Q: What surface of the target does this binder cover?

A: The target is a bacterial DUF4942 domain-containing protein. The 63-residue minibinder covers a patch of helices and neighbouring loops, where hydrophobic side chains lie among lysines and arginines.

Q: Here are the starting sequences.

Target: MDELSDNAKENAYWNWLKGFEYDASDNRATLKAFEEIFKVKVSRWNYDAHTYNFQFTSHYSGEEEELCGVRLLKFIVNNYWHSLFKPKTYWHKKDFHKQRRSRISVTNDCVLTGYCADMDILKPIYDFLKSPDKHTNLYDLMNDCIDSFFRFCRDDVEYASNEEAFERDCEANGYEFLSNGEIFN

Binder: MKVNAEILTHYDQFDTAEDLIAYARENFLELFLEGGLAENYEEADERFEGLEELLREDYAAEQ

Backbone model:
Amino acid sequence: MDELSDNAKENAYWNWLKGFEYDASDNRATLKAFEEIFKVKVSRWNYDAHTYNFQFTSHYSGEEEELCGVRLLKFIVNNYWHSLFKPKTYWHKKDFHKQRRSRISVTNDCVLTGYCADMDILKPIYDFLKSPDKHTNLYDLMNDCIDSFFRFCRDDVEYASNEEAFERDCEANGYEFLSNGEIFN
Amino acid sequence: MKVNAEILTHYDQFDTAEDLIAYARENFLELFLEGGLAENYEEADERFEGLEELLREDYAAEQ
């Protein structure tokens, strides 16, 4: 690869990119789980390595959509706490009754599906819980979650399809190239 | 059991915002630790300090 001219390297990359396929199944699972729990429906969405777009509808009442500040905090805690936080795990100590209620902090990584996108779609909710503000309402929060999700999706496609990914793929598979950048197998 | 921020529904039980905040502090520190939003009481307390002013404003609005 490194012995090729700049034109040959570019041609090799574009030829590789022609066959590139992104597996979106994990991302779709995260989005579906979010929609089912948080009473939203995301429609007419698209993403690639450079951009994304989406539209969504909320199934909340107008009054619920306008909740903000402490009232939004209360709403989230009362309705979604168990969807956002895994139960605590115990650790063993000799004094069982107190140790069995120990403060082992369980990470909340990927609580929807176990896929990485779970963290990105939920991040605005966790950020709000950590640092509530009086201006963010529920509708804004849902939009921020979905926007964060599609930013992750775009960035993941870019990472999987950039020149560095091409070079890693070439290295892993031992590809050889003609001087014009075409694959020599 | 459902985790509940009851202090946000019972403002009339408190004579002052500071009474509300004192009660809420106990509940929210435990909530932050159980949810993993804080790793220890010092961090939980720091996060609760950010909530105090919002609680004070909401209490005043309900009066």
């Amino acid at each position: 690869m490194d012995e090729l001219s700049d034109n040959a390297k570019e041609n090799a990359y574009w030829n590789w990119l022609k066959g590139f396929e992104y597996d979106a199944s994990d991302n779709r699972a995260t989005l579906k789980a979010f929609e089912e729990i948080f009473k939203v429906k995301v429609s007419r969405w698209n993403y690639d390595a450079h951009t994304y777009n989406f539209q969504f509808t909320s199934h909340y009442s107008g009054e619920e959509e306008e909740l903000c500040g402490v009232r939004l905090l209360k709403f989230i805690v009362n309705n979604y706490w168990h969807s956002l936080f895994k139960p605590k795990t115990y650790w063993h100590k000799k004094d069982f009754h107190k140790q069995r209620r120990s403060r082992i902090s369980v990470t909340n990584d990927c609580v929807l599906t176990g896929y990485c996108a779970d963290m990105d779609i939920l991040k605005p909710i966790y950020d709000f819980l950590k640092s509530p503000d009086k201006h963010t309402n529920l509708y804004d929060l849902m939009n921020d979650c979905i926007d964060s999700f599609f930013r992750f999706c775009r960035d993941d496609v870019e990472y999987a399809s950039n020149e560095e990914a091409f070079e890693r793929d070439c290295e892993a598979n031992g590809y050889e190239f003609l001087s014009n950048g075409e694959i020599f197998n | 059991m459902k985790v509940n921020a009851e202090i946000l529904t019972h403002y009339d039980q408190f004579d002052t915002a500071e009474d509300l905040i004192a009660y809420a502090r106990e509940n929210f520190l435990e909530l932050f630790l159980e949810g993993g939003l804080a790793e220890n009481y010092e961090e939980a307390d720091e996060r609760f300090e950010g909530l105090e002013e919002l609680l004070r404003e909401d209490y005043a609005a309900e009066q």

How do they fit together?

A: Binder helix 1 lies against target Leu73, Val77 and Trp81, while helix 2 reaches target Val70, Arg71 and the loop around Pro132. All structures and binding effects here are computed predictions, not measurements.

Q: Is the Lys2→Ser/Leu33→Arg/Leu37→Val candidate worth synthesizing for tighter binding?

A: No, it is predicted to bind worse. In the starting binder's loops, Lys2 rests on target Asn78, and Leu37 on target Phe85, Leu129 and Lys130; Leu33 in helix 1 has no steady partner. The candidate cannot be placed reliably, and no single mutation can be blamed.

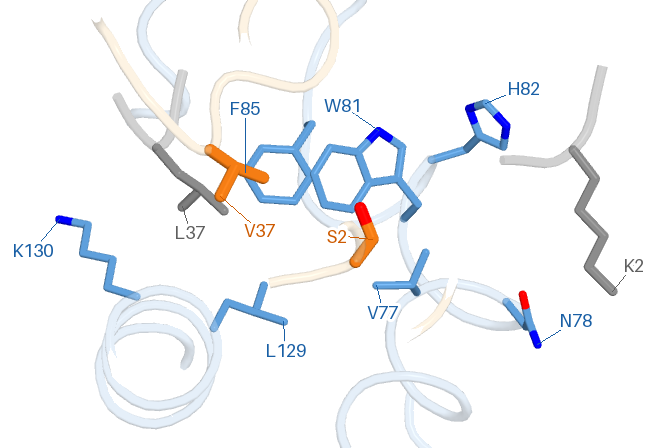
Lys2→Ser/Leu37→Val overlaid on the earlier pose near target Asn78 and Phe85, with old side chains gray, new ones orange and target residues blue. Throughout, dashed lines are the polar contacts of just the one model drawn; some don't hold up in repeat predictions, and the text doesn't count them.

Q: Would Glu34→Gln bind any differently from the best design so far?

A: Essentially no differently, the predictions say. This helix 1 position trades a glancing contact with target Lys88 for equally faint ones with Arg103, Ile104 and Val106. Despite added contacts elsewhere, the starting design stays.

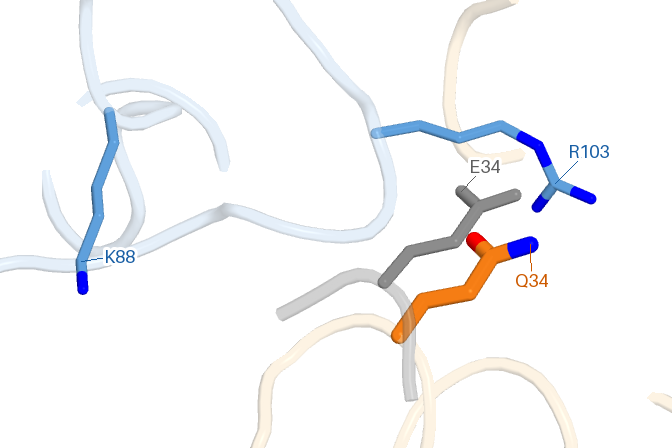
Glu34→Gln beside target Lys88 and Arg103.

Q: Would Leu54→Val make binding worse or better?

A: Worse, as modelled. Leu54 in helix 2 lies against target Pro132, Asp133 and Lys134. No dependable pose emerges with valine, which may be too short to reach that loop.

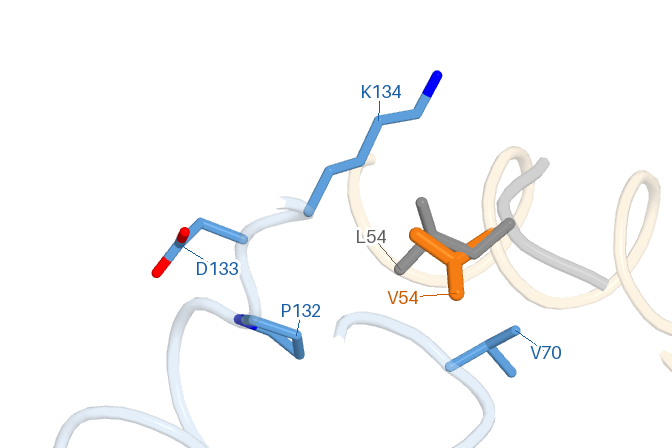
Leu54→Val beside target Pro132, Asp133 and Lys134.

Q: What does Phe32→Leu do to binding?

A: It strengthens predicted binding and is carried forward. In helix 1, phenylalanine only grazes target Leu129, whereas leucine packs against Lys130. The binder shifts, bringing its Ala5 onto target Lys74, its Leu37 onto target Tyr126, and its Arg47 into a hydrogen bond with target Ser131. The smaller side chain may allow closer seating.

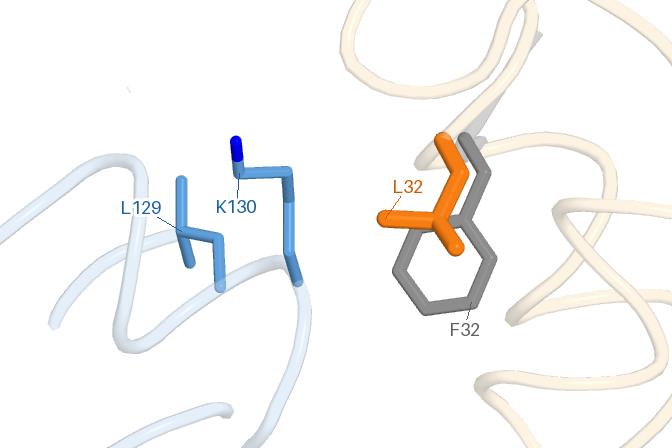
Phe32→Leu beside target Leu129 and Lys130.

Q: How does Met1→Gly/Leu33→Gln/Glu57→Asn stack up against the best design so far?

A: Far behind in predicted binding. It removes the Met1 side chain, which rests on target Trp81, and the helix 2 charge that pairs with target Lys134. Binder Leu33 has no steady contact to lose. Without a reliable pose, the cause stays uncertain.

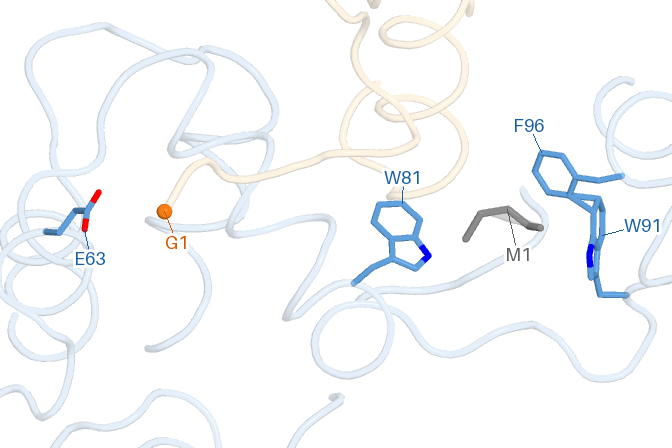
Met1→Gly overlaid on the earlier pose, with target Trp81 and Trp91.

Q: Is Leu8→Val/Glu34→Phe/Asp58→Tyr an improvement?

A: Yes, a large predicted improvement, and all three are carried forward. Where Glu34 only brushes target Ser105 and Val106, Phe34 nestles against Trp81, Lys88, Tyr90 and Arg103. In helix 2, position 58 goes from grazing target Val70 to packing against Val70 and Arg71. Rings plausibly suit these hydrophobic groups and long basic side chains.

Binder loop position 8 leaves target Leu73 and just grazes Asn78. As the pose shifts, binder Val3 and Ala5 lose packing, but Ile7 gains target Val77 and Trp81, and Thr9 gains a backbone hydrogen bond to target Asn78. No mutation can take sole credit.

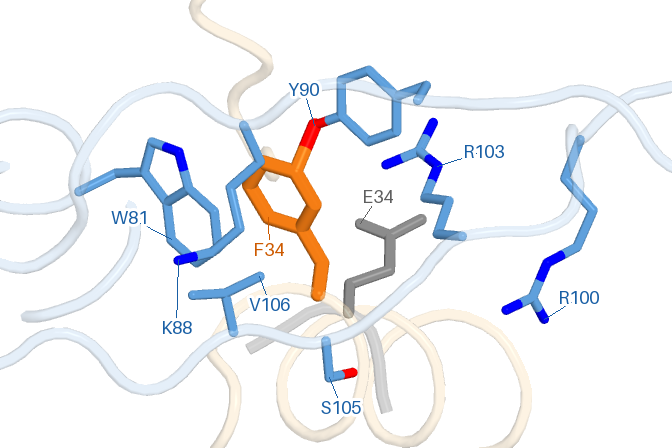
Glu34→Phe among target Trp81, Lys88, Tyr90 and Arg103.

Q: Is Glu26→Gln/Gly35→Phe/Glu57→Asp worth making for tighter binding?

A: No, it is expected to bind far worse, with no clear pose. Gly35 in helix 1 makes a backbone hydrogen bond to target Asn108, where a ring may not fit. Shortening Glu57 could also strain its salt bridge to target Lys134. Binder Glu26 has no steady partner.

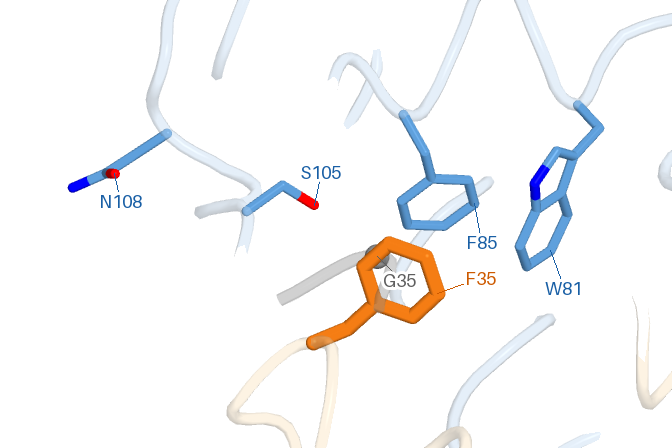
Gly35→Phe near target Trp81, Phe85 and Asn108.

Q: Would Lys2→Phe/Leu31→Glu/Glu62→Gln bind any differently?

A: Yes, far more weakly by prediction, and its placement is unresolved. Leu31 in helix 1 covers target Val77 and Trp81, probably a poor setting for a charge. Neutralizing Glu62 also forfeits a salt bridge to target Arg71, while binder Lys2 only skims the target.

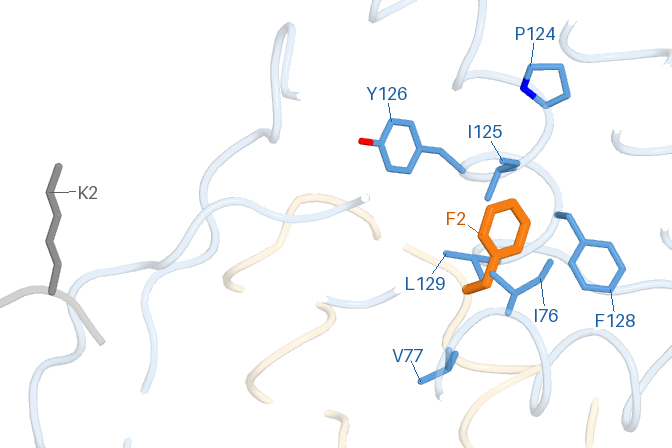
Lys2→Phe overlaid on the earlier pose, with target Val77, Tyr126 and Leu129.

Q: Would Glu6→Ile/Glu26→His/Arg47→Tyr be worse or better?

A: Far worse, as computed, with no trustworthy pose. Isoleucine cannot reproduce the side-chain hydrogen bonding of loop residue Glu6, which engages target His82. Tyrosine may disturb the helix 2 contacts with target Lys130 and Ser131. Binder Glu26 has no lasting contact.

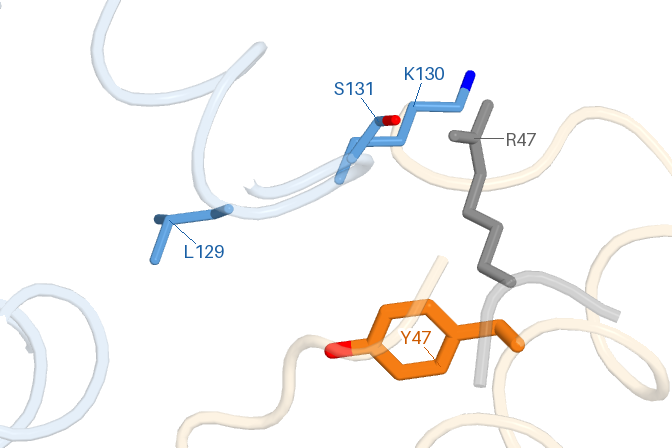
Arg47→Tyr beside target Leu129, Lys130 and Ser131.

Q: What does Leu37→Gln do to binding?

A: It greatly weakens predicted binding. Leu37 sits among target Phe85, Tyr126, Leu129 and Lys130. A polar amide probably suits this largely hydrophobic site poorly, and no convincing pose remains.

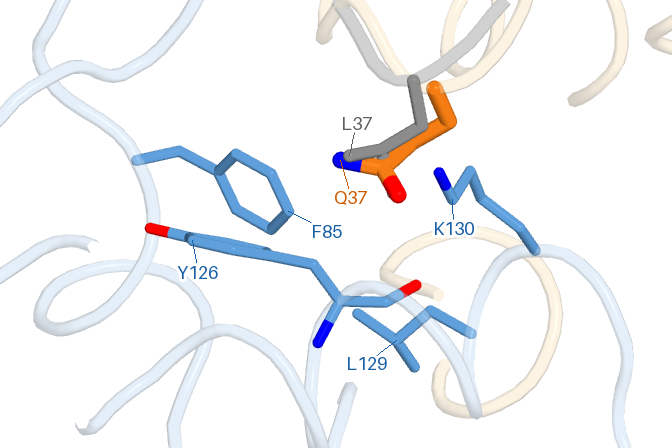
Leu37→Gln overlaid on the earlier pose near target Phe85, Tyr126 and Leu129.

Q: How does Arg47→Asp compare with the best design so far?

A: Far behind, by prediction. Aspartate replaces a like-charge pairing with a salt bridge to target Lys130, which looks attractive. But the hydrogen bond to target Ser131 goes, the pose shifts, and binder Ile7 and Thr9 lose packing. Those losses may outweigh the local gain.

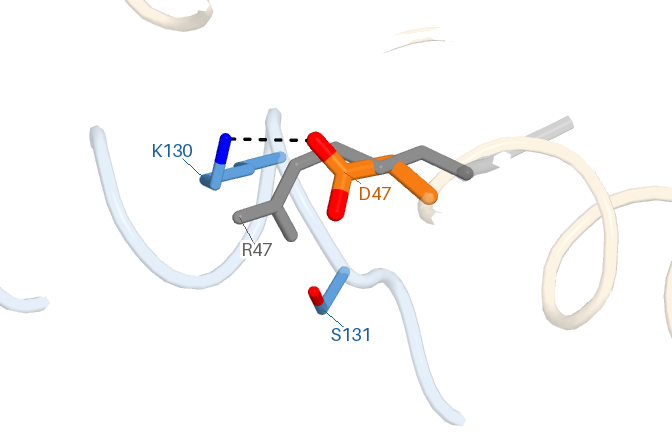
Arg47→Asp beside target Lys130 and Ser131.

Q: Is Phe28→Gln/Gly35→Phe/Leu37→Phe an improvement?

A: No, a large predicted step backward. Helix 1 loses the ring lying on target Pro132, while new rings may crowd the contacts with target Asn108 and Phe85. No reliable pose is available to confirm this.

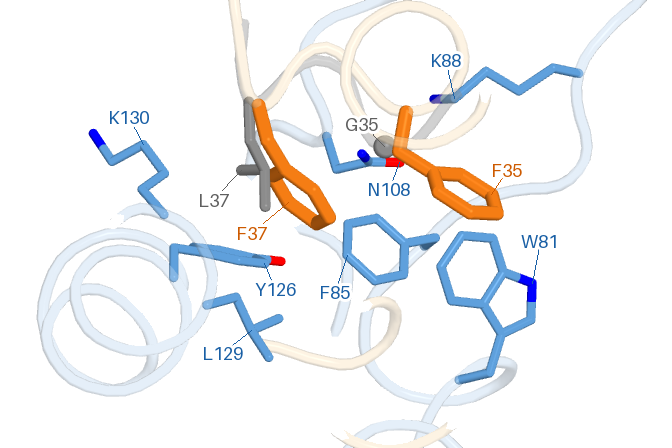
Gly35→Phe/Leu37→Phe overlaid on the earlier pose near target Phe85, Asn108 and Tyr126.

Q: Is Phe28→Trp/Glu30→Asp/Leu51→Tyr worth synthesizing?

A: No, its predicted binding is far worse. Trp28 adds target Leu73, Leu129 and Lys130, and Tyr51 in helix 2 keeps target Leu73 while adding Pro132. Yet Asp30 in helix 1 loses the salt bridge to target Arg103, and binder Thr9 and Leu31 lose contacts as the pose shifts. The added bulk may unseat the binder.

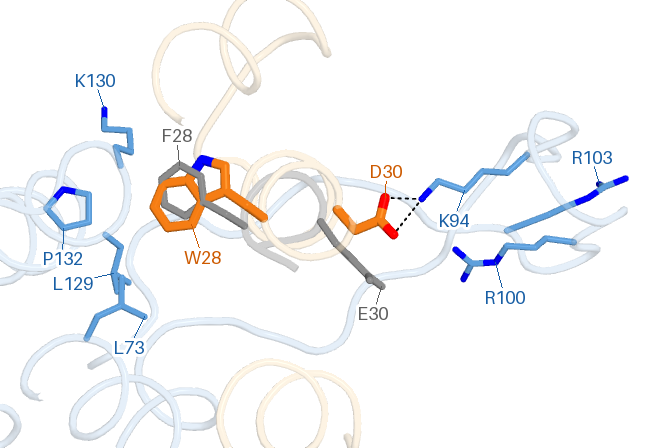
Phe28→Trp/Glu30→Asp with target Leu73, Arg103 and Pro132.

Q: Would Met1→Phe/Ile7→Arg/Leu37→Phe bind any differently?

A: Yes, far more weakly in the model, with no settled pose. Met1 hardly touches the target, but arginine brings charge to where Ile7 meets target Val77 and Trp81, and phenylalanine may overfill the site of Leu37.

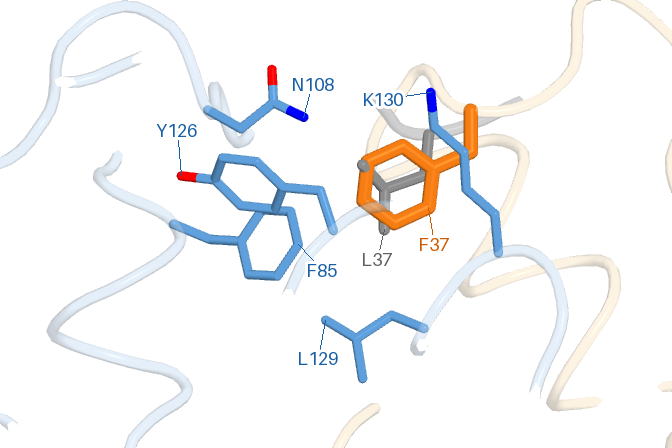
Leu37→Phe among target Phe85, Tyr126 and Leu129.

Q: Would Thr9→Trp make binding worse or better?

A: Worse, by prediction. Loop residue Thr9 rests on target Lys74 and Val77, with a backbone hydrogen bond to Asn78. Tryptophan meets target Leu73 instead, perhaps for lack of room. The binder shifts, and its Asp12 loses a salt bridge to target Lys74.

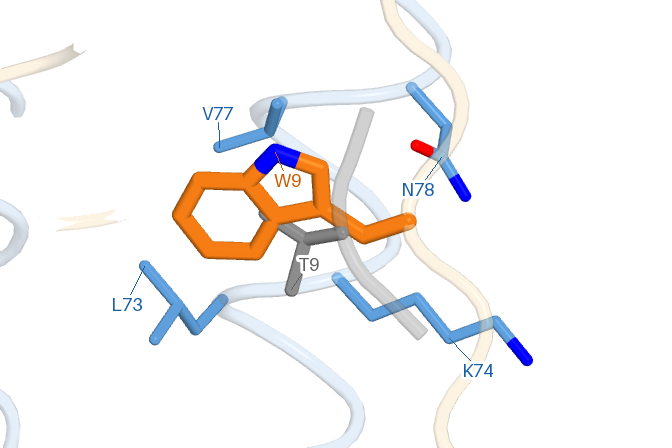
Thr9→Trp beside target Leu73, Lys74, Val77 and Asn78.

Q: What does Ile7→Met do to binding?

A: It sharply weakens modelled binding. Isoleucine lies against target Val77 and Trp81, whereas methionine finds no steady partner. The pose moves, costing contacts at binder Thr9, Phe28 and Leu31. Branched shape may matter here alongside hydrophobicity.

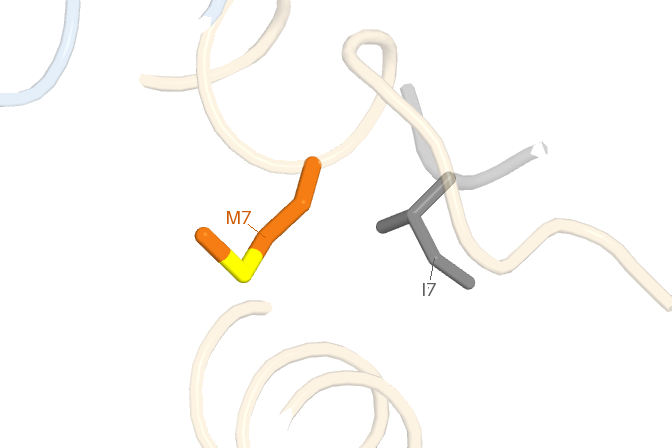
Ile7→Met, with the old binder overlaid on the new pose.

Q: How does Ala5→Val/Gly35→Trp/Leu37→Phe stack up?

A: Far behind in the predictions, with no dependable placement. Binder Ala5 and Gly35 make backbone hydrogen bonds to target Trp81 and Asn108 respectively, and Leu37 fills the site by target Phe85. All three grow, so crowding is plausible.

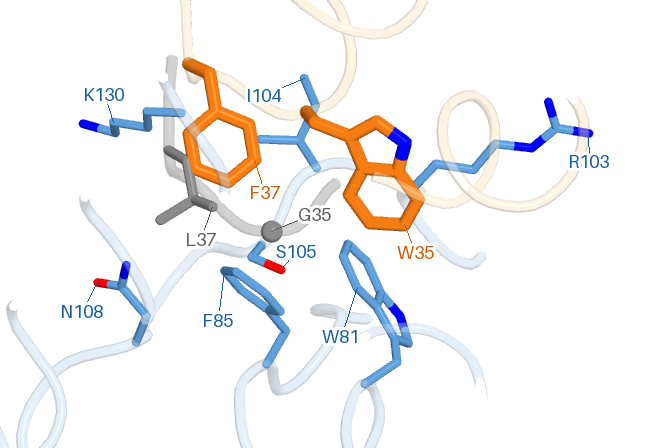
Gly35→Trp/Leu37→Phe near target Trp81, Phe85 and Asn108.

Q: Is Glu6→Met/Leu31→His/Arg47→Glu an improvement?

A: No, it is a major predicted step backward. It changes the side chains that hydrogen-bond to target His82 and Ser131, and puts a polar ring where Leu31 covers target Val77 and Trp81. The pose is uncertain and the effects cannot be separated.

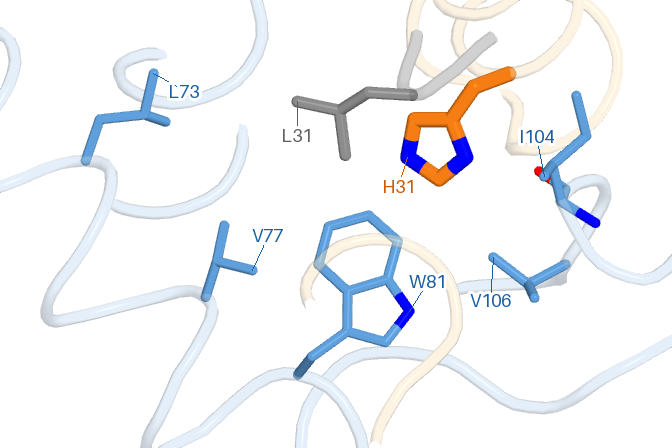
Leu31→His near target Leu73, Val77 and Trp81.

Q: Which design comes out best overall?

A: The one carrying Leu8→Val/Phe32→Leu/Glu34→Phe/Asp58→Tyr, which has a confidently modelled interface and far better predicted binding than the start.

Sequence: MKVNAEIVTHYDQFDTAEDLIAYARENFLELLLFGGLAENYEEADERFEGLEELLREYYAAEQ

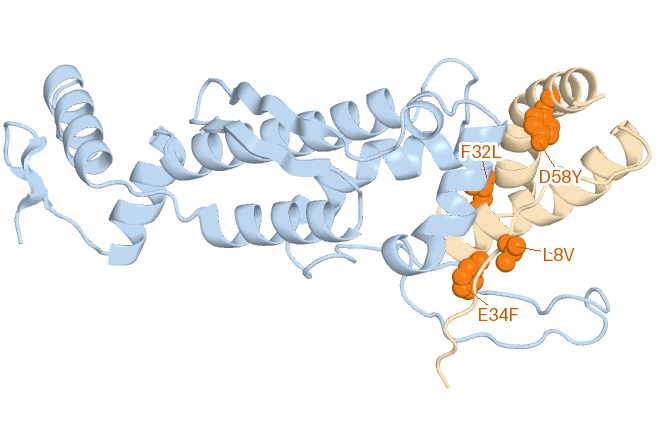
The final complex, with the target pale blue, the binder pale orange and the side chains that differ from the start as orange spheres.

Q: What does this target want from a binder?

A: The predictions favor well-fitted hydrophobic side chains: binder Ile7 and Leu31 on target Val77 and Trp81, Leu37 by target Phe85, Leu54 by target Pro132, and leucine over phenylalanine at 32. They also favor aromatic Phe34 and Tyr58, though these appear only together with Val8. Around that core, they favor keeping binder Thr9 and Arg47 and, on evidence from combined mutations only, Gly35 and the glutamates at 6, 30, 57 and 62.

They argue against polar groups in the hydrophobic sites, extra bulk at binder positions 9 and 35, and reshaping Ile7 or Leu54. Even a new salt bridge can accompany weaker predicted binding when the rest of the interface shifts.